User: The target is a DUF1934 domain-containing protein from Mycoplasmopsis californica, possibly just one domain of it.

Target sequence: MIIKFKSIALQNGQEHIANFKAEAEFYSETIEQDGEKIDYKIISFSDPDNNLKTKIELNPKSININNNVATVQLRLKKTHNKTVVYNPHGELRFKSYLYKTKFRDNVFNFEYELLTQDNDPIGTFKIDIELVD

Starting minibinder, 87 residues: SEEEKRAEELAEKVIKNPTEESWKELLDFLEKYPEQSKEAVRIFVKNNDFLFAFGVLKAVKYRFPGHKEIAQEVKDELFKELAKKMQ

Predicted complex (target, then binder):
Amino acid sequence: MIIKFKSIALQNGQEHIANFKAEAEFYSETIEQDGEKIDYKIISFSDPDNNLKTKIELNPKSININNNVATVQLRLKKTHNKTVVYNPHGELRFKSYLYKTKFRDNVFNFEYELLTQDNDPIGTFKIDIELVD
Amino acid sequence: SEEEKRAEELAEKVIKNPTEESWKELLDFLEKYPEQSKEAVRIFVKNNDFLFAFGVLKAVKYRFPGHKEIAQEVKDELFKELAKKMQ
């Protein structure tokens, strides 16, 4: 399958766009998370812009984006404090807020914000994903 | 420039040997040449060491204040590079 990935990041009034296609794996998995079973649709691909193997776990209320550098955790309409960036000398933790999701067939749209622990906005991200054969 | 190269060398030294001494040496240099803070941040983010990159941003804002344009440039570079890893 092919992922069509688009990201629009708004940072300090500036727009940064990532737009690519890559070979992807797409499957469903039920994962126990915080004592709750959550049904995820999972997309795995190699990001051609940063060369990181990326795994996106998609549920309308819970999204996780994972690679070797970061684990982004998003929870719908909640300030969530478990996003982590890994580096050689320790970990940095960030807050997230998932504003909305719109999932239909093989099209996944979501919008979120990342913040420092001091509530300084890192950016707002609008993600559009389409899976095609 | 020689100041640019020195900032890069000092940042690489912090990565290789992260001590109070190597950190102090970098920050003392950046206090004299605050315009080189962006170069130090580039080295840290290139090596995925966002902890020290944030440390430089804090230093420009609070340890040697009075450089608001430099602090904004450093912040913009840091947040741009961080976002690339987290999308």

Where is the site?

Model: It spans several target strands and nearby loops, including those carrying H89 and D120. Binder helices 4 and 5 and the loop before helix 4 face it. Every structure and every gain, loss or tie here is computed rather than measured. Each variant is compared with the parent, the best design so far.

User: Categorise N to D at binder position 48: affinity-enhancing, affinity-reducing or affinity-neutral.

Model: Predicted affinity-neutral. This loop asparagine grazes target V69, Y86, N87 and P88, and aspartate only grazes N87 and P88. The parent stays.

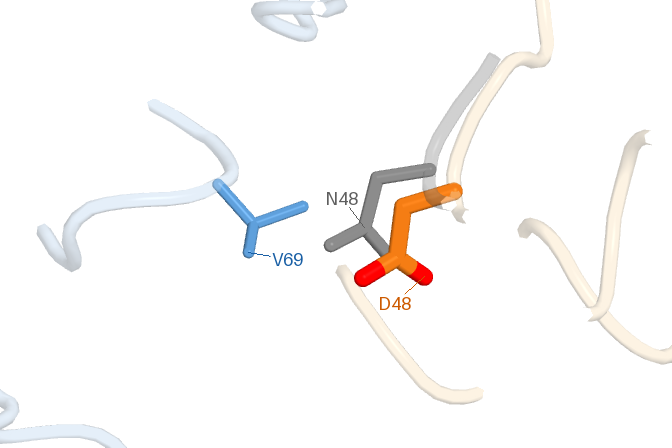
N to D at position 48 near target V69, with the old side chain gray, the new one orange and target residues blue. In every panel, a dashed line is a polar contact in that particular model; the text follows the consensus of the predictions, so the two can differ.

User: Predict the consequence of D to E at position 49 for target engagement.

Model: Probably stronger engagement. Both loop residues rest on target P88 and hydrogen-bond to H89, but the longer glutamate may reach more comfortably. Elsewhere, binder Q87 gains contacts with target N50 and F125, while binder L51 leaves H89. This variant becomes the parent.

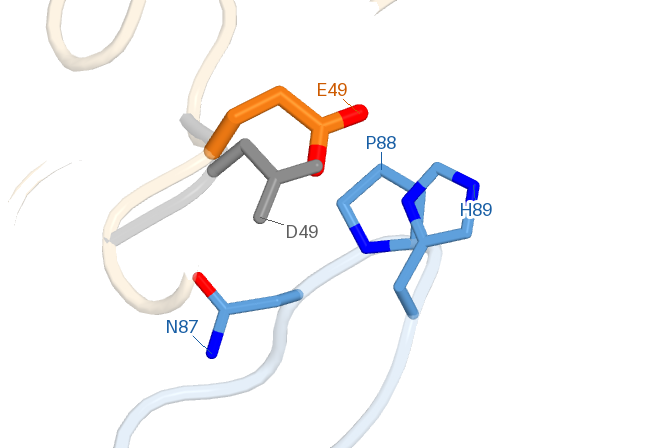
D to E at position 49, with target N87, P88 and H89.

User: Suppose someone swaps M to N at position 86. Is that an upgrade for binding?

Model: No, a large predicted downgrade. Methionine in helix 5 lies against target A70, V72, V85 and L114, a nonpolar patch that a short polar amide probably cannot fill. The variant has no reliably modelled placement, and M86 stays.

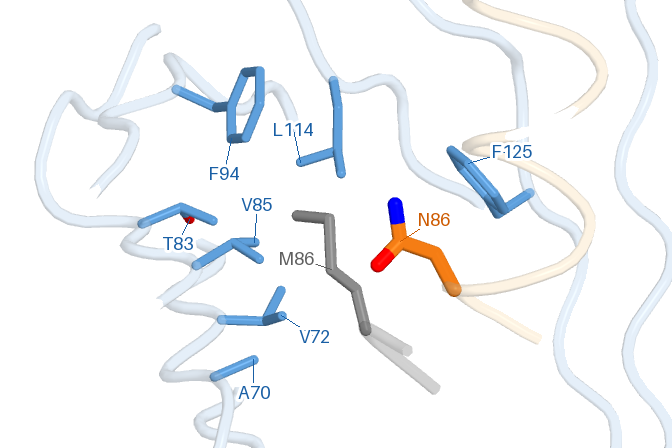
M to N at position 86, with target A70, V72, V85 and L114 among the residues shown.

User: How would you categorise A to I at position 83?

Model: Predicted affinity-enhancing. Alanine in helix 5 reaches only target F125, whereas isoleucine also meets A9, Q11, H16 and I122. Its nonpolar bulk appears to fill spare room, outweighing the loss of some backbone hydrogen bonds nearby. The new parent carries E49 and I83.

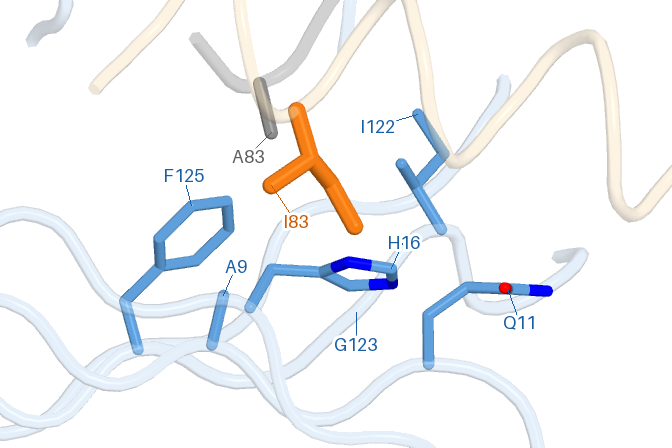
A to I at position 83, with target A9, Q11, H16, I122, G123 and F125.

User: What does F to M at position 79 do to engagement?

Model: Probably weaker engagement. The ring in helix 5 covers target Q11, T116, D120, P121 and I122, while methionine keeps only Q11 and I122. A broad, flat side chain seems to suit this surface better than a thin, flexible one. F79 stays.

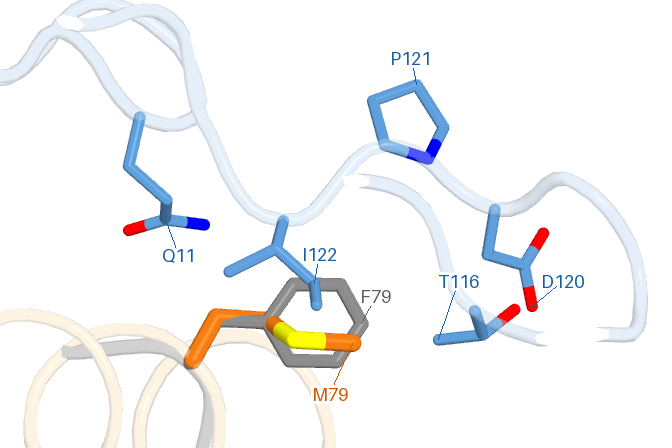
F to M at position 79, with target Q11, T116, D120, P121 and I122.

User: Would L to A at position 51 be an upgrade?

Model: No, more of a wash in the predictions. Leucine in helix 4 leans on target L92, while alanine merely brushes N87 and L92. That packing seems to contribute little, and the parent is unchanged.

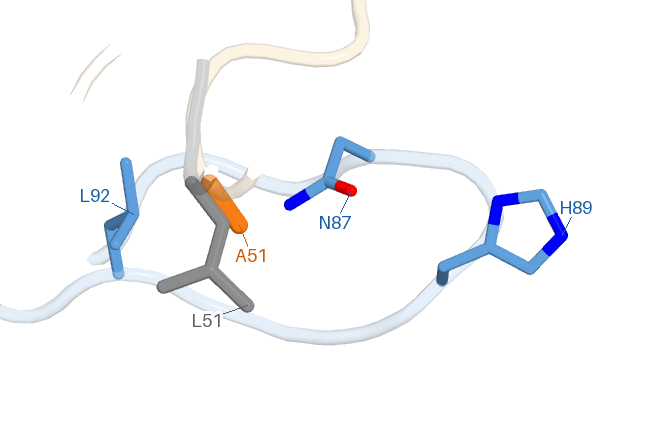
L to A at position 51, with target N87, H89 and L92.

User: Categorise N to D at position 48 on the current parent.

Model: Predicted affinity-enhancing. Either residue just skims target N87 and P88, so the contacts do not explain the gain. The same substitution is neutral before E49 and I83 arrive, suggesting that its effect depends on context. D48 joins them in the parent.

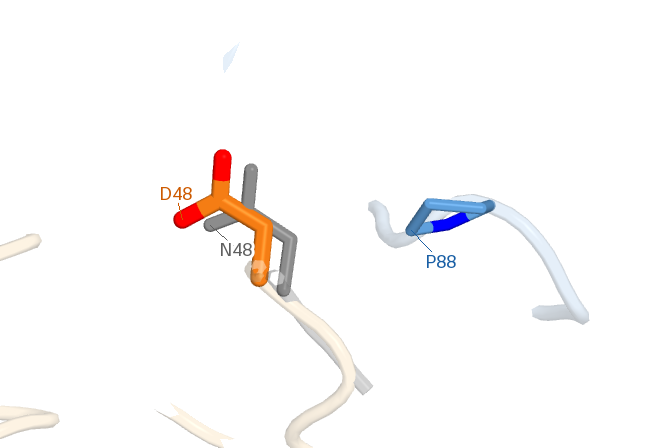
N to D at position 48, with target P88.

User: Predict the consequence of L to V at position 51.

Model: Probably no change in engagement. Valine keeps leucine's contact with target L92 and adds N87 and G90. As with alanine, the position looks tolerant of a smaller nonpolar residue. The parent keeps L51.

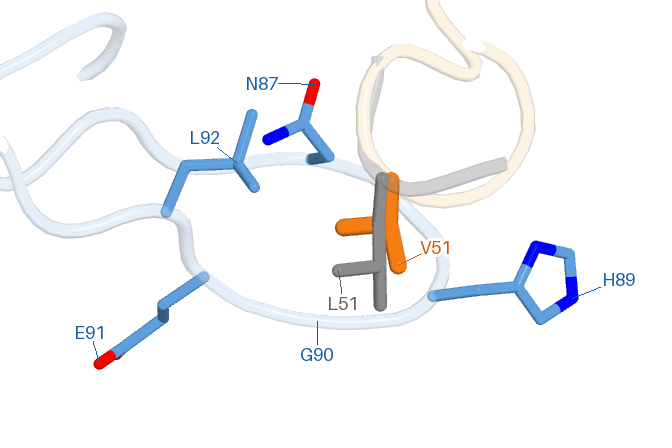
L to V at position 51, with target N87, H89, G90, E91 and L92.

User: Suppose E goes to F at position 49. Is that an upgrade?

Model: No, a predicted downgrade. Phenylalanine still sits against target P88 and H89, but its ring cannot supply glutamate's hydrogen bond to H89, which plausibly accounts for the loss. E49 stays.

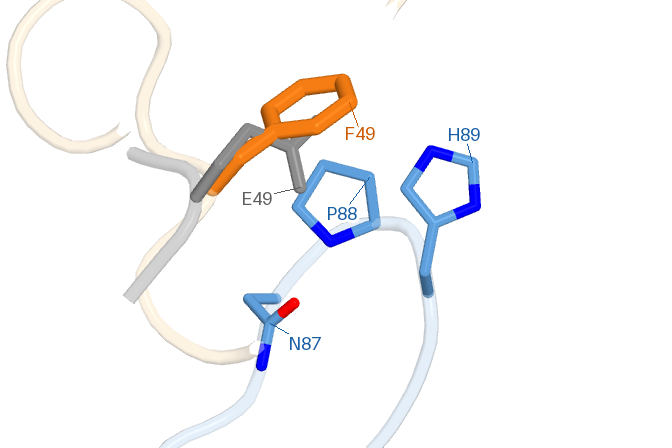
E to F at position 49, with target N87, P88 and H89.

User: Which category fits F to I at position 52?

Model: Predicted affinity-reducing. The phenylalanine in helix 4 lies against target H89, which isoleucine hardly reaches. Nonpolar character alone appears insufficient, so F52 stays.

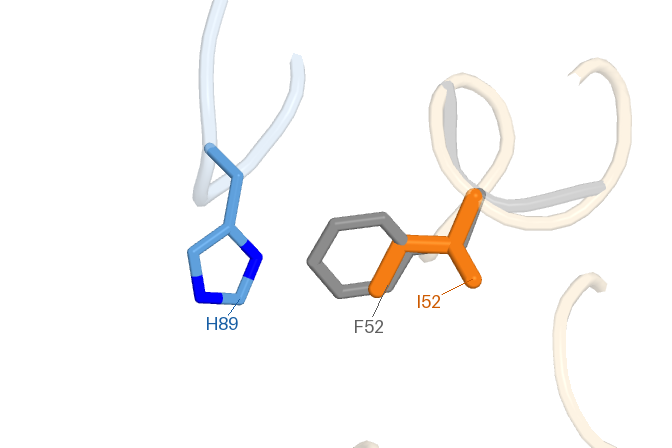
F to I at position 52, with target H89.

User: What is the consequence of F to E at that position?

Model: Probably weaker engagement. Glutamate trades the packing against target H89 for a hydrogen bond to it. Taken with isoleucine, this suggests the histidine is best met here by another flat ring. The parent keeps F52.

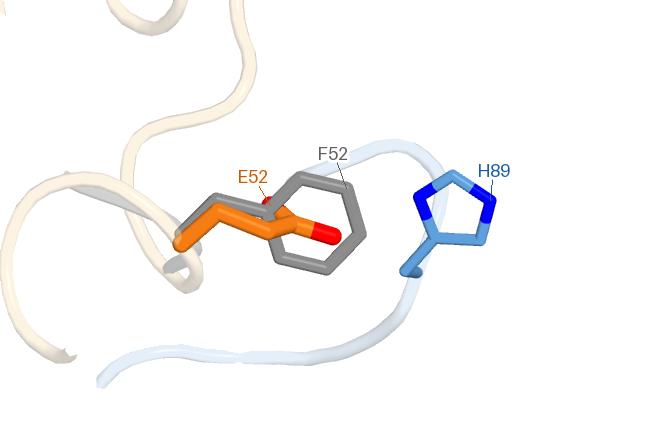
F to E at position 52, with target H89.

User: Is K to H at position 75 an upgrade for binding?

Model: No, a large predicted downgrade. Lysine in helix 5 forms a salt bridge with target D120. Histidine, shorter and mostly uncharged, instead hydrogen-bonds to the backbone of P121. Binder F79 also trades target Q11, D120 and P121 for F94, so the damage may extend beyond the lost charge pair. K75 stays.

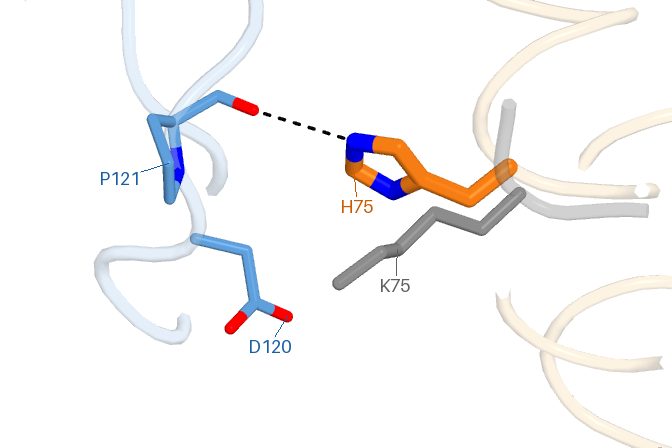
K to H at position 75, with target D120 and P121.

User: Categorise E to R at position 49.

Model: Predicted affinity-neutral. Arginine loses target P88 but still touches and hydrogen-bonds to H89. Elsewhere, binder K61 gains a salt bridge with target D118, while binder F52 loses H89, among other shifts. Length and hydrogen bonding may matter more here than the sign of the charge. The parent keeps E49.

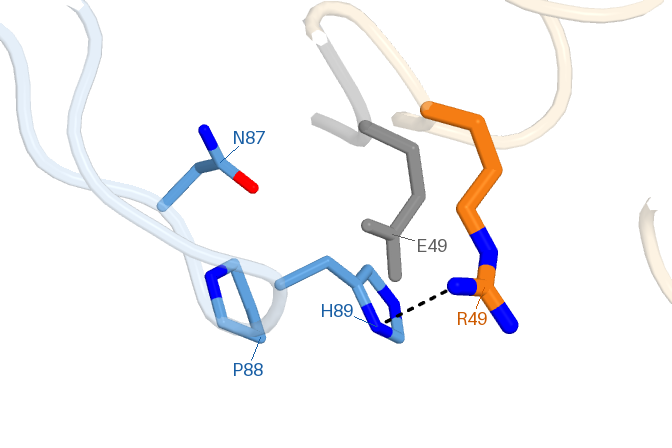
E to R at position 49, with target N87, P88 and H89.

User: Predict the effect of F to K at position 54.

Model: Probably much weaker engagement. The ring in helix 4 nestles against target L92 and F94, whereas lysine only grazes L92, and binder L82 loses target I122. A charged side chain likely disrupts this nonpolar cluster. F54 stays.

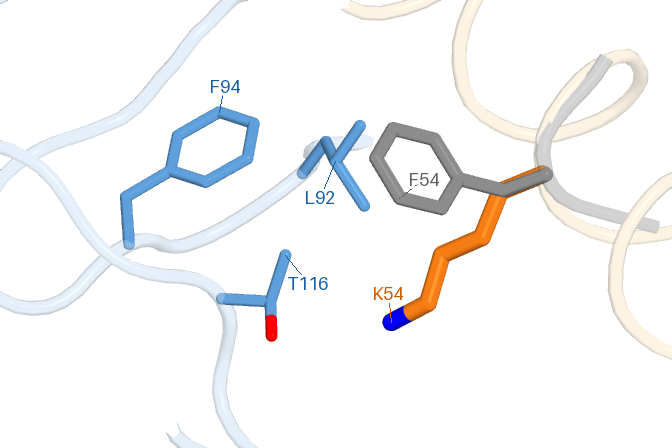
F to K at position 54, with target L92, F94 and T116.

User: Suppose L becomes G at position 82. Is that an upgrade?

Model: No, a large predicted downgrade. Leucine in helix 5 fits against target V85, F94 and I122, and with glycine the binder finds no convincing position on the target. Glycine removes the nonpolar side chain and may also loosen the helix. L82 stays.

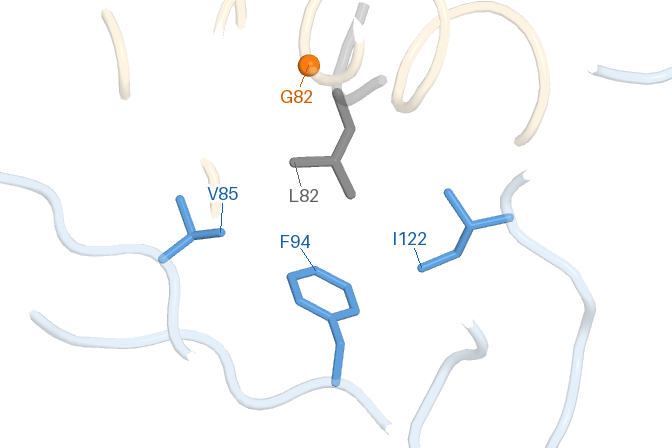
L to G at position 82, with target V85, F94 and I122.

User: How does F to Q at position 50 classify?

Model: Predicted strongly affinity-reducing. Phenylalanine in helix 4 only brushes target N87 and L92, and glutamine actually packs against L92, so direct contacts do not explain it. Binder L82 loses target V85, hinting that the ring supports the surrounding interface. F50 stays.

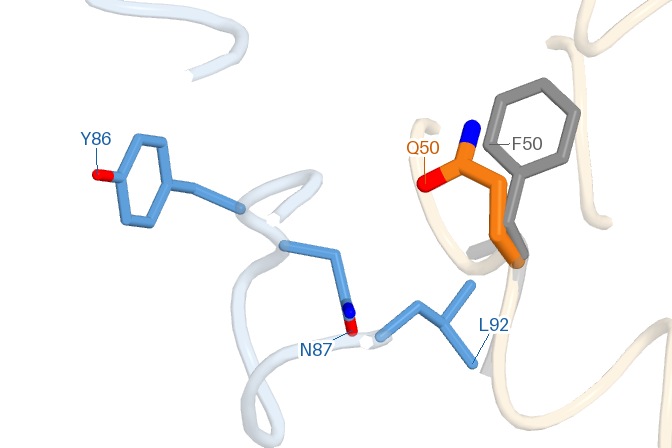
F to Q at position 50, with target Y86, N87 and L92.

User: What does N to A at position 47 mean for engagement?

Model: Probably no change. Asparagine in helix 3 skims target P88, and alanine makes no lasting contact, so there seems little to lose. The parent stays.

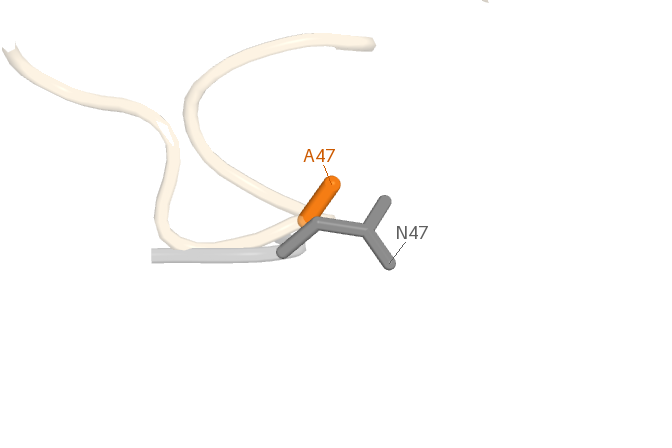
N to A at position 47, with no target residue near enough to draw.

User: Would L to A at position 82 be an upgrade?

Model: No, a large predicted downgrade. Leucine's fit against target V85, F94 and I122 gives way to an uncertain complex, as with glycine. Alanine suits helices well, so missing nonpolar bulk is the likelier cause in both variants. L82 stays.

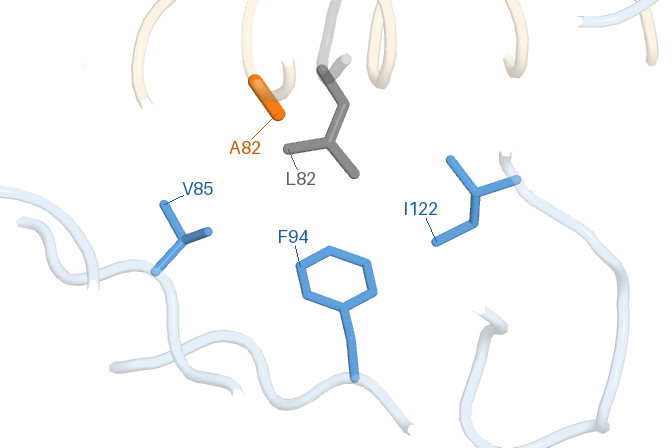
L to A at position 82, with target V85, F94 and I122.

User: Which design is best overall?

Model: The one combining N to D at position 48, D to E at position 49 and A to I at position 83. It is predicted to bind far better than the start, with a confidently modelled interface.

Final sequence: SEEEKRAEELAEKVIKNPTEESWKELLDFLEKYPEQSKEAVRIFVKNDEFLFAFGVLKAVKYRFPGHKEIAQEVKDELFKELIKKMQ

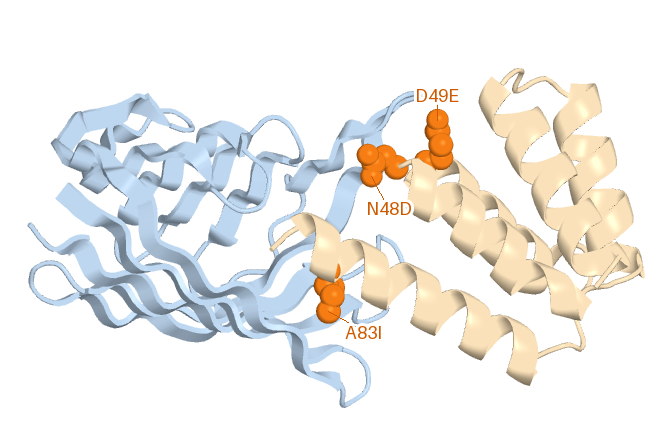
The final complex, with the target pale blue, the binder pale orange and side chains that differ from the start as orange spheres.

User: What does this target want from a binder?

Model: The predictions favor substantial nonpolar side chains over the target's strands: binder F54 on target L92 and F94, binder L82 on target V85, F94 and I122, and binder M86 on target V85 and L114. They prefer isoleucine to alanine at position 83, beside target F125, and a broad ring at 79, by target P121 and I122. Binder F50 seems needed despite little direct contact.

Around this core, they favor lysine at 75 for target D120, and both a ring at 52 and a long hydrogen-bonding residue at 49 for target H89. Aspartate at 48 helps only in the later parent, while 47 and 51 tolerate the smaller residues tried. They argue against shrinking the core side chains, making them polar or charged, or giving up the salt bridge to D120 or the hydrogen bond from position 49 to H89.